# Side-chain choices in a minibinder for a polymerase nucleotidyl transferase domain-containing protein

Target sequence: MNTELKLLKLIYLNPGIYVRSLARELNLGIPSVKYGLNKLIKKRLINSEKEGRNLKFYINYKNNLTISFLYNIEYSRFLKLPKHAQDAVFDFLKILKDKPVLTLIFGSYAIGNYTKQSDLDILLIFNKMNENIEEKAKIVAGRYNIKLEPVYLSWQEFSKKFFDKKDKFMKEIKNNKILINGIEWWVMLENEAT

Starting binder sequence: DETEEEIEEAVAEPIAFLPEVRYYAGTDPENLNLTRDGLEARGVFFKALSEAPHGGTMTLAEAVENAKRKFREFVARVEAAKQ

Co-folded model of the target and the binder:
């Protein structure tokens, strides 16, 4: 992954990050980080905000090209999961009759501190859902020897929670998630929140 | 230094063919059918687009066409393997 993508990933995962933090995380000199940041600004992929004498960096969610980079970032994060977890996710989505408009992994698998005993936590957002997803999760869990734990919300419930600054579940998910599909809808909500 | 107009032109093109990728990946809201092959093809497209151009040898339009080519080649290989 080149320096620009590494910078973009860190800014995506840490909104408002400073140049010094980026340099530390990448083990790069400040001039190299600034060069990469200037390229991202010229491409309109990030924005800066002045805070005193420092600049804070944010993803530019108004740039349609940003969706393309976020898909790349999130796909690479999904591929770092164990193969059997990846397969379980796709088989689960395959047997659902109603397909989610947005799917994400959260919990220990998204953080990266999972064990063999950990639940694979999946959030699914539906426009419409009329089936027993817990039963289907048990079928997939048996096939892959994994504890698959689905949580589901309607789009209306999810949108309401997304904008509720007191919602502790959404606050944790925003910080520690792996988006599988619906990144464009996540970007739409992020756009509305700004 | 690129002008604001040049930057806007360069950014607009990748979105023009995003529907093709979304359709195959099954993430189009009107045709939801998410599959591993679809997500992998989507990954091929956006990885190629995000990592181009090597050393600045490609314009954005060329990077887009390269990403479309790699996407279509991947899809062709995957679909052939299912036969």
């Amino acid at each position: 992954m080149n320096t620009e993508l590494k910078l973009l990933k860190l800014i995506y995962l840490n909104p408002g990050i400073y140049v010094r933090s980026l340099a530390r995380e990448l083990n790069l000199g400040i001039p190299s980080v600034k060069y990469g940041l200037n390229k991202l600004i010229k491409k309109r992929l990030i924005n800066s905000e002045k805070e005193g004498r420092n600049l804070k960096f944010y993803i530019n969610y108004k740039n349609n090209l940003t969706i393309s980079f976020l898909y790349n970032i999130e796909y690479s994060r999904f591929l770092k999961l164990p193969k059997h977890a990846q397969d379980a996710v796709f088989d689960f989505l395959k047997i659902l009759k109603d397909k989610p408009v947005l799917t994400l992994i959260f919990g220990s698998y998204a953080i990266g501190n999972y064990t063999k005993q950990s639940d694979l936590d999946i959030l699914l957002i539906f426009n419409k859902m009329n089936e027993n997803i817990e039963e289907k999760a048990k079928i997939v869990a048996g096939r892959y020897n994994i504890k698959l734990e689905p949580v589901y919300l309607s789009w209306q419930e999810f949108s309401k929670k997304f904008f509720d600054k007191k919602d502790k579940f959404m606050k944790e998910i925003k910080n520690n998630k792996i988006l599988i599909n619906g990144i464009e809808w996540w970007v739409m909500l992020e756009n509305e929140a700004t | 230094d690129e002008t604001e107009e040049e930057i806007e032109e360069a950014v607009a093109e990748p979105i023009a063919f995003l529907p093709e990728v979304r359709y195959y990946a099954g993430t189009d809201p009107e045709n939801l059918n998410l599959t591993r092959d679809g997500l992998e093809a989507r990954g091929v497209f956006f990885k190629a687009l995000s990592e181009a151009p090597h050393g600045g040898t490609m314009t954005l339009a060329e990077a887009v066409e390269n990403a479309k080519r790699k996407f279509r080649e991947f899809v062709a290989r995957v679909e052939a393997a299912k036969q």

## The site

The target, a polymerase nucleotidyl transferase domain-containing protein or one domain of it, presented a largely helical site. Its aromatic residues Phe69, Tyr71, Tyr75, Phe78 and Phe90 lay among charged ones such as Lys43, Arg44, Asp87 and Glu184. The 83-residue binder met this surface mainly through its second helix and the preceding loop.

All structures and binding outcomes here were computed, and none was measured. Each candidate was built on the best design so far and compared with it. Residues belong to the binder unless assigned to the target.

## The loop and the second helix

The first candidate combined Leu34→Thr and Arg36→Tyr. Leu34, in the loop, lay against target Phe90 and Asn181. Arg36, on helix 2, formed a salt bridge with target Asp87, hydrogen-bonded to target Gln86 and rested on target Phe90. Under these changes, predicted binding was worse. The model could not place the binder reliably, so neither change could be singled out.

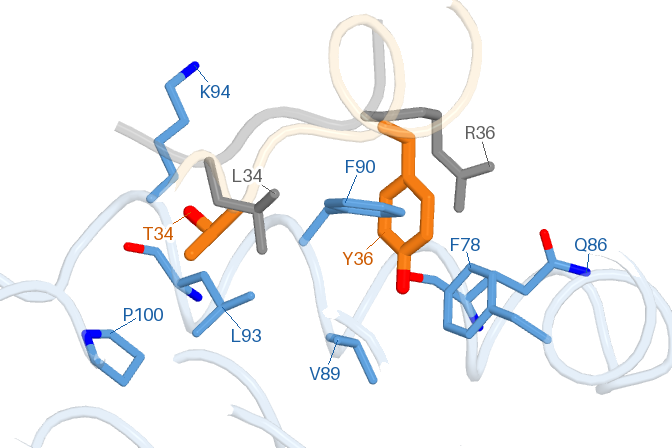
Arg36→Tyr and Leu34→Thr are overlaid on the earlier pose near target Gln86, Phe90 and Leu93, with old side chains gray, new ones orange and target residues blue. Only one of the repeated predictions is pictured each time, with dashes for its possible hydrogen bonds; a bond that most other predictions lack is treated as absent in the text.

Pro14→Val altered a helix 1 residue with no steady target contact, while Arg36→Leu replaced the same arginine. For this pair, computed binding was lower. No dependable pose emerged, although leucine could not have supplied arginine's polar bonds.

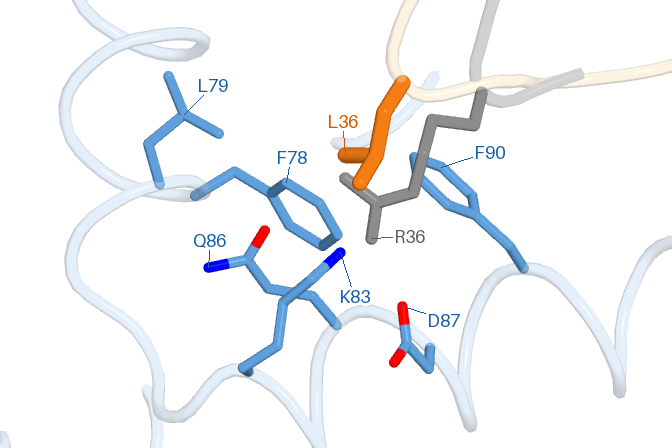
Arg36→Leu is shown with target Lys83, Gln86, Asp87 and Phe90.

Leu39→Phe and His54→Leu both fell on helix 2, where Leu39 touched target Phe90 and His54 had no regular partner. With these introduced, the predicted verdict was a large improvement, and both were carried forward. Phe39 reached target Tyr75, Phe78, Phe90 and Ile180, whereas Leu54 only grazed target Lys43 and Phe69. The ring probably filled an aromatic hollow better than leucine had, though it was not tested alone.

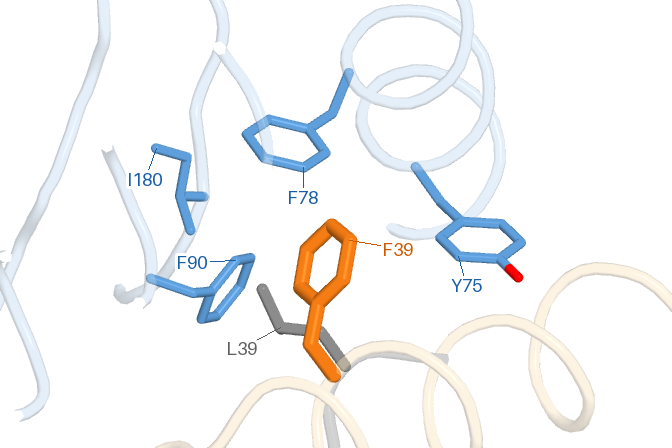
Leu39→Phe is shown among target Tyr75, Phe78, Phe90 and Ile180.

## The face around target Tyr71

Asn33→Tyr and Gly43→Met replaced residues that brushed target Lys99 and Tyr75, respectively. Modeling suggested that the binder lost much affinity. Tyr33 found no partner, and Met43 pressed against target Tyr71, Asn72 and Tyr75. The binder shifted, losing loop contacts with target Phe90, Val101 and Trp185, perhaps because position 43 had little room for a side chain.

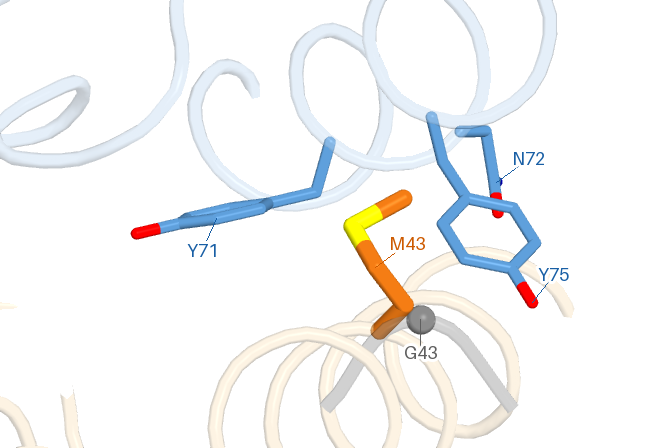
Gly43→Met is shown facing target Tyr71, Asn72 and Tyr75.

Next came Phe17→Tyr and Ser50→Asn. Phe17, on helix 1, touched target Glu184, and Ser50 sat against target Leu5, Phe69 and Asn72. The predicted affinity trailed that of the best design so far. Asn50 kept serine's neighbors and added a hydrogen bond to target Ser68, but Tyr17 merely skimmed target Asn64. Lost packing at position 17 may have outweighed the new bond.

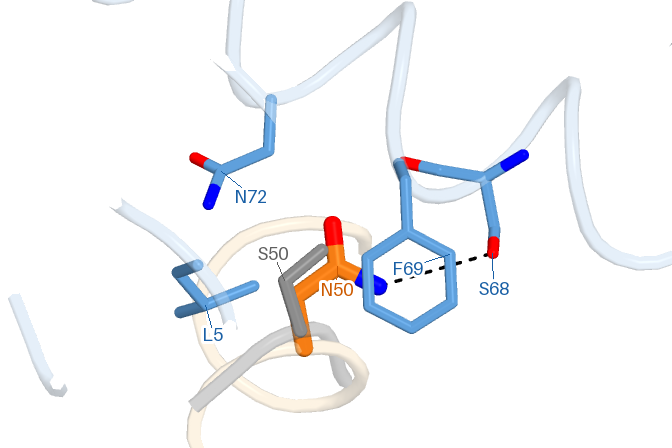
Ser50→Asn appears with target Leu5, Ser68, Phe69 and Asn72.

Arg42→Lys was paired with Lys47→Glu. Arg42 lay on target Tyr71 and hydrogen-bonded to the backbone of target Ile180; Lys47 scarcely reached target Asn72. Under these changes, modeled binding was worse. Lys42 stayed on target Tyr71 but traded the backbone bond for a salt bridge to target Glu184, while Glu47 settled against target Asn72. Positive charge alone seemed an incomplete substitute for arginine's reach and bonding geometry.

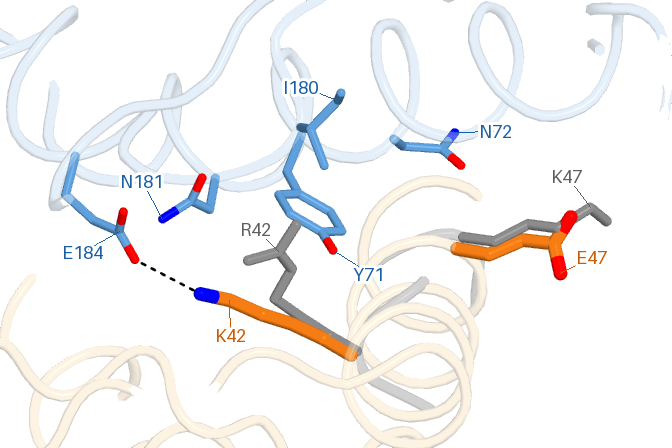
Arg42→Lys and Lys47→Glu appear with target Tyr71, Asn72, Ile180 and Glu184.

Arg36→Ile and Ser50→Tyr replaced the partner of target Asp87 and the small residue beside target Phe69. For this candidate, predicted binding was far lower. With no reliable placement, lost polar bonds and crowding by tyrosine remained only possible explanations.

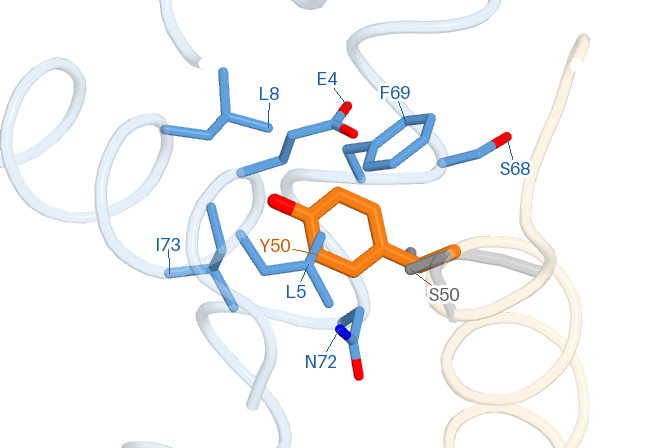
Ser50→Tyr is overlaid on the earlier pose near target Leu5, Phe69 and Asn72.

Asn33→Asp, near target Lys99, accompanied Phe46→Tyr, where the old ring contacted target Ser68, Tyr71 and Asn72. With both introduced, the computed verdict was impairment. Asp33 made no lasting contact, while Tyr46 hydrogen-bonded to target Glu184 and left target Asn72. Satisfying the hydroxyl may have pulled the binder out of position, since the pose moved and the loop lost target Phe90, Val101 and Trp185.

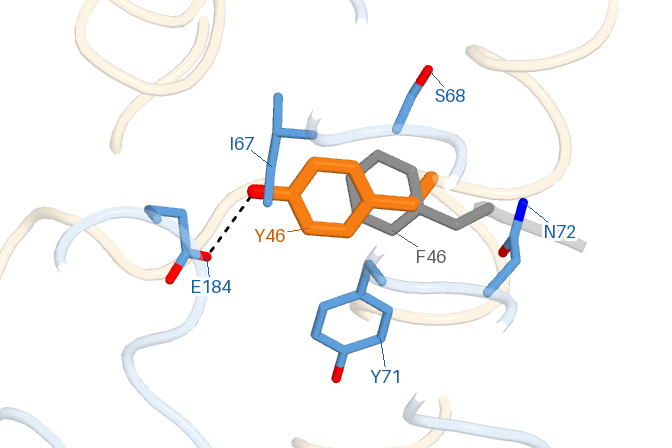
Phe46→Tyr is drawn with target Ile67, Ser68, Tyr71 and Glu184.

Val44→Ile enlarged a residue just touching target Tyr75, and Phe46→Leu replaced the ring beside target Tyr71. Modeling suggested a large loss of affinity. Ile44 remained peripheral, and Leu46 kept target Ser68 and Tyr71 but missed Asn72. A broad, flat ring probably suited this face better.

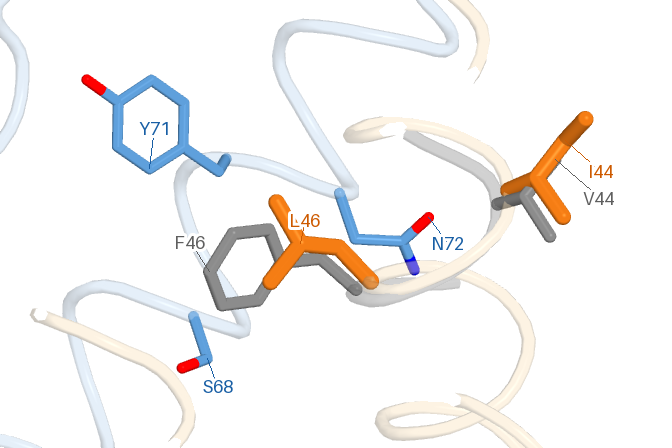
Phe46→Leu and Val44→Ile are drawn with target Ser68, Tyr71 and Asn72.

## The patch around target Phe90

Leu34→Ile and Thr35→Ser changed adjacent loop residues, the former packed against target Phe90 and Asn181, the latter grazing target Phe90. Their expected affinity fell short of that of the best design so far. Ser35 behaved like threonine, but Ile34 retained only target Asn181, suggesting that branching nearer the backbone fitted less well.

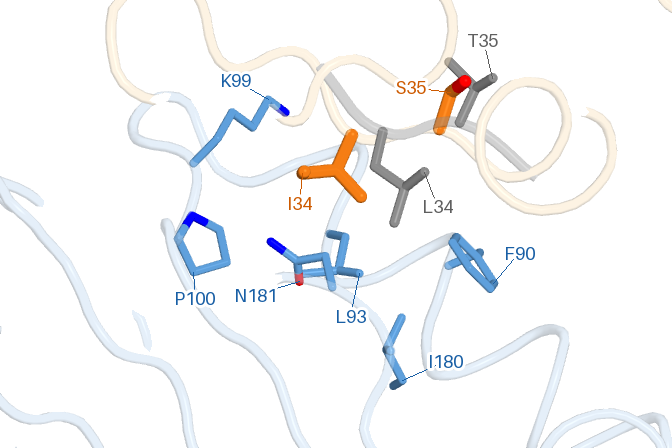
Leu34→Ile and Thr35→Ser are shown near target Phe90 and Asn181.

Phe39→Val and Arg42→Met replaced the ring in the aromatic hollow and the hydrogen-bond donor to target Ile180. Under these changes, predicted binding was far worse. The pose was uncertain, but valine's small size and methionine's inability to donate that bond could both have contributed.

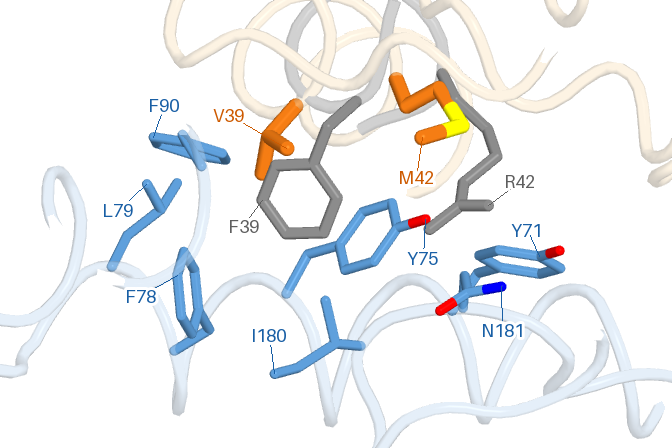
Phe39→Val and Arg42→Met are shown with target Tyr71, Tyr75, Phe90 and Ile180.

Arg36→Met and Phe46→Leu altered the residues facing target Asp87 and Tyr71, respectively. For this pair, computed binding was far lower. The model settled on no trustworthy arrangement; plausibly, the losses of a salt bridge and an aromatic ring compounded each other.

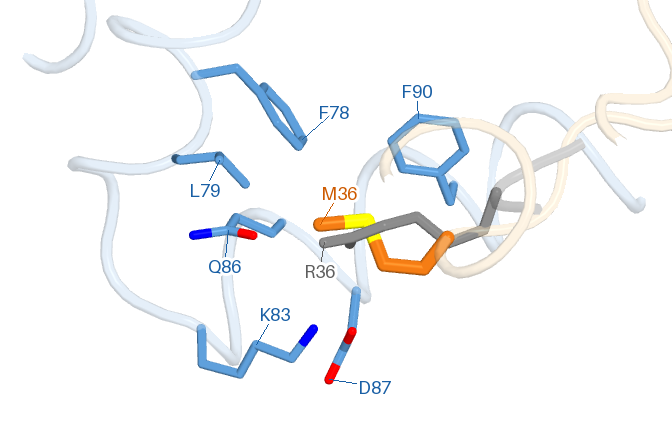
Arg36→Met appears beside target Gln86, Asp87 and Phe90.

Arg36→Tyr returned with Gly43→Asp, replacing the partner of target Asp87 and the glycine near target Tyr75. With both introduced, the predicted verdict was severe impairment. Tyr36 hydrogen-bonded to target Asp87 and Asp43 to target Asn72, yet the binder moved and its loop lost target Val101, Asn181 and Trp185. As with methionine, a side chain at position 43 may have displaced the helix.

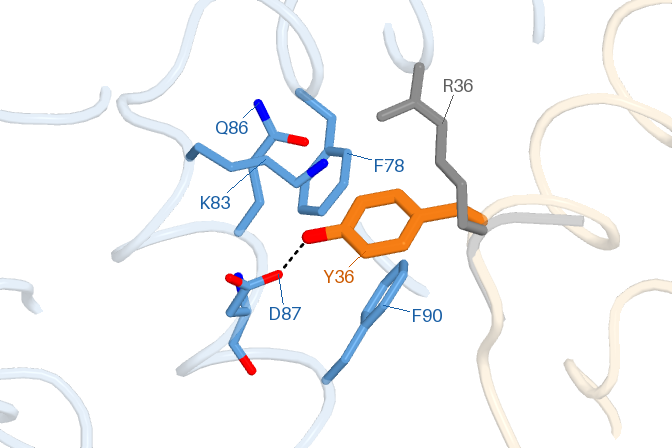
Arg36→Tyr appears near target Lys83, Gln86, Asp87 and Phe90, with the old binder overlaid on the new pose.

## The flanks of the interface

Ala12→Val and Leu49→Phe enlarged residues in light contact with target Asn64 and Ser68, respectively. Modeling suggested that the binder retained about the same affinity, and neither change was kept. Val12 met target Leu65, and Phe49 covered target Leu65, Ser68 and Phe69. These gains were perhaps offset as Leu34 slid from target Phe90 toward target Leu93 and Pro100.

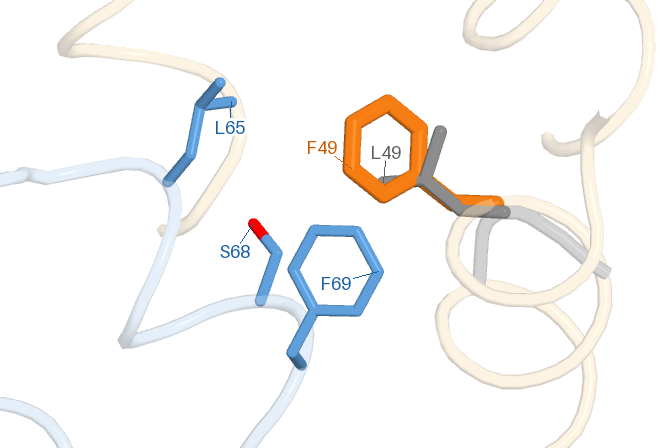
Leu49→Phe is drawn with target Leu65, Ser68 and Phe69.

Leu34→Phe replaced the loop's contact with target Phe90 and Asn181, while Glu40→Lys reversed a charge at the edge of target Tyr75. The predicted affinity trailed far behind that of the best design so far. Lys40 stayed marginal, and Phe34 left target Phe90 for target Leu93, Lys99 and Pro100. The pose shifted and Phe39 lost target Ile180, possibly because the loop's new ring was too bulky.

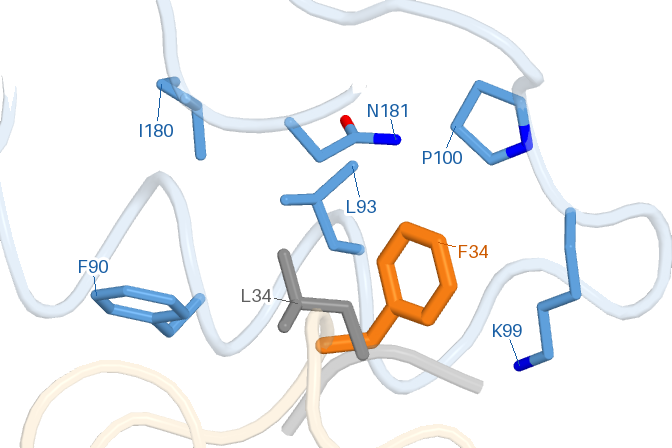
Leu34→Phe is drawn among target Phe90, Leu93, Lys99, Pro100 and Asn181.

Pro14→Leu and Pro53→Tyr replaced helical prolines, the first brushing target Asn64 and the second lacking a steady partner. Under these changes, predicted binding was better, and both were carried forward. Tyr53 lay against target Lys43 and Phe69, while Leu14 only skimmed target Leu65 and Ser68. Elsewhere, Leu54 packed against target Leu5 and Lys43, and Glu4 gained a salt bridge to target Arg44. Added packing and more regular helices could each have helped.

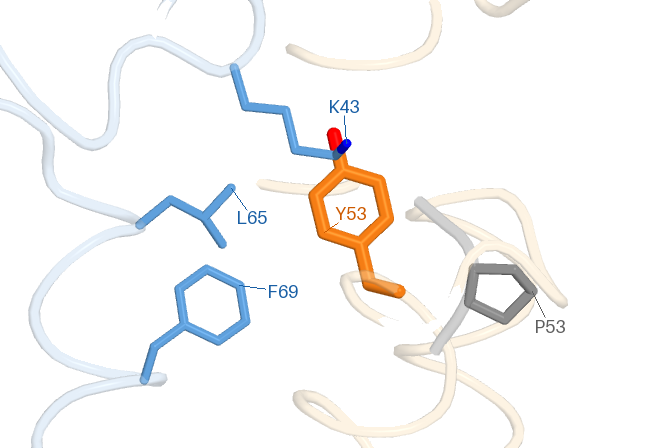
Pro53→Tyr is shown with target Lys43, Leu65 and Phe69.

Asn33→Asp and Lys47→Glu were then combined, where Asn33 grazed target Lys99 and Lys47 grazed target Asn72 and Tyr75. For this pair, computed binding was roughly steady, and neither was adopted. Asp33 formed a salt bridge with target Lys99, Glu47 remained peripheral, and Glu40 lost a hydrogen bond to target Tyr75. This tolerance suggested that their earlier companions, Phe46→Tyr and Arg42→Lys, had driven those predicted losses, although the background now differed.

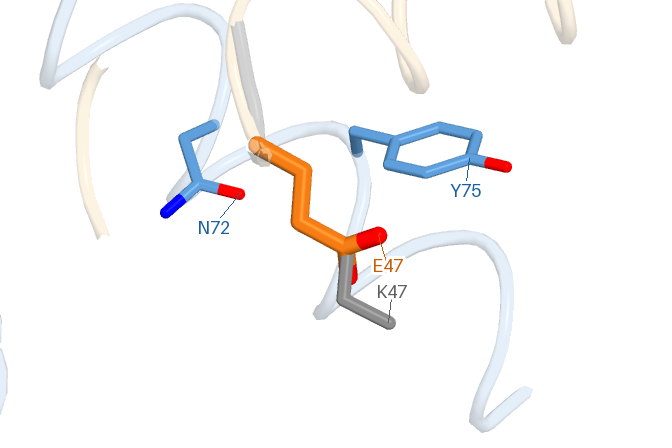
Lys47→Glu is shown beside target Asn72 and Tyr75.

Glu4→Ala replaced the partner of target Arg44, and Leu34→Phe replaced a leucine now touching target Phe90, Ile180 and Asn181. With both introduced, the modeled verdict was impairment. Ala4 had no steady contact, and Phe34 touched target Leu93 and Asn181 but again missed Phe90. Either the lost salt bridge or the altered packing could have been responsible.

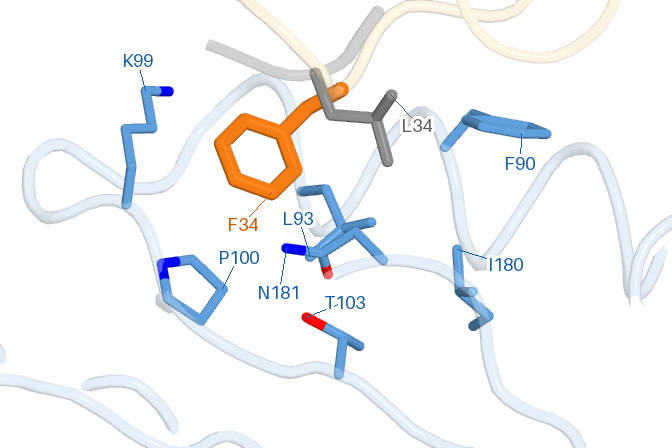
Leu34→Phe appears with target Phe90, Leu93, Ile180 and Asn181.

## The whole interface

The best design overall carried Pro14→Leu, Leu39→Phe, Pro53→Tyr and His54→Leu. It was predicted to bind far better than the start, with a confidently modeled interface.

Final binder sequence: DETEEEIEEAVAELIAFLPEVRYYAGTDPENLNLTRDGFEARGVFFKALSEAYLGGTMTLAEAVENAKRKFREFVARVEAAKQ

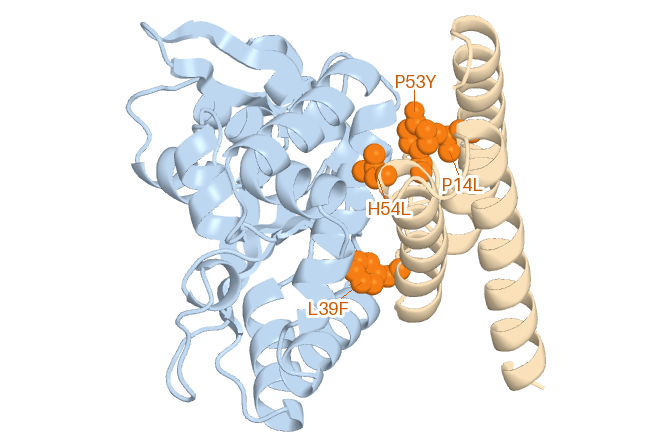
The final complex is shown with the target pale blue, the binder pale orange and side chains that differ from the start as orange spheres.

The predictions favored phenylalanine at position 39, among target Tyr75, Phe78 and Phe90, and another at 46, against target Tyr71 and Asn72. They favored arginines at 36 and 42, bonding to target Asp87 and the backbone of target Ile180, and leucine at 34 against target Phe90. Near target Lys43 and Phe69, they preferred designs with tyrosine at 53 and leucine at 54.

Because changes came in pairs, these assignments remained inferences. On that footing, the predictions favored keeping positions 43 and 50 small and avoiding prolines at 14 and 53, a ring at 34, and new hydrogen bonds gained at the expense of the loop's packing.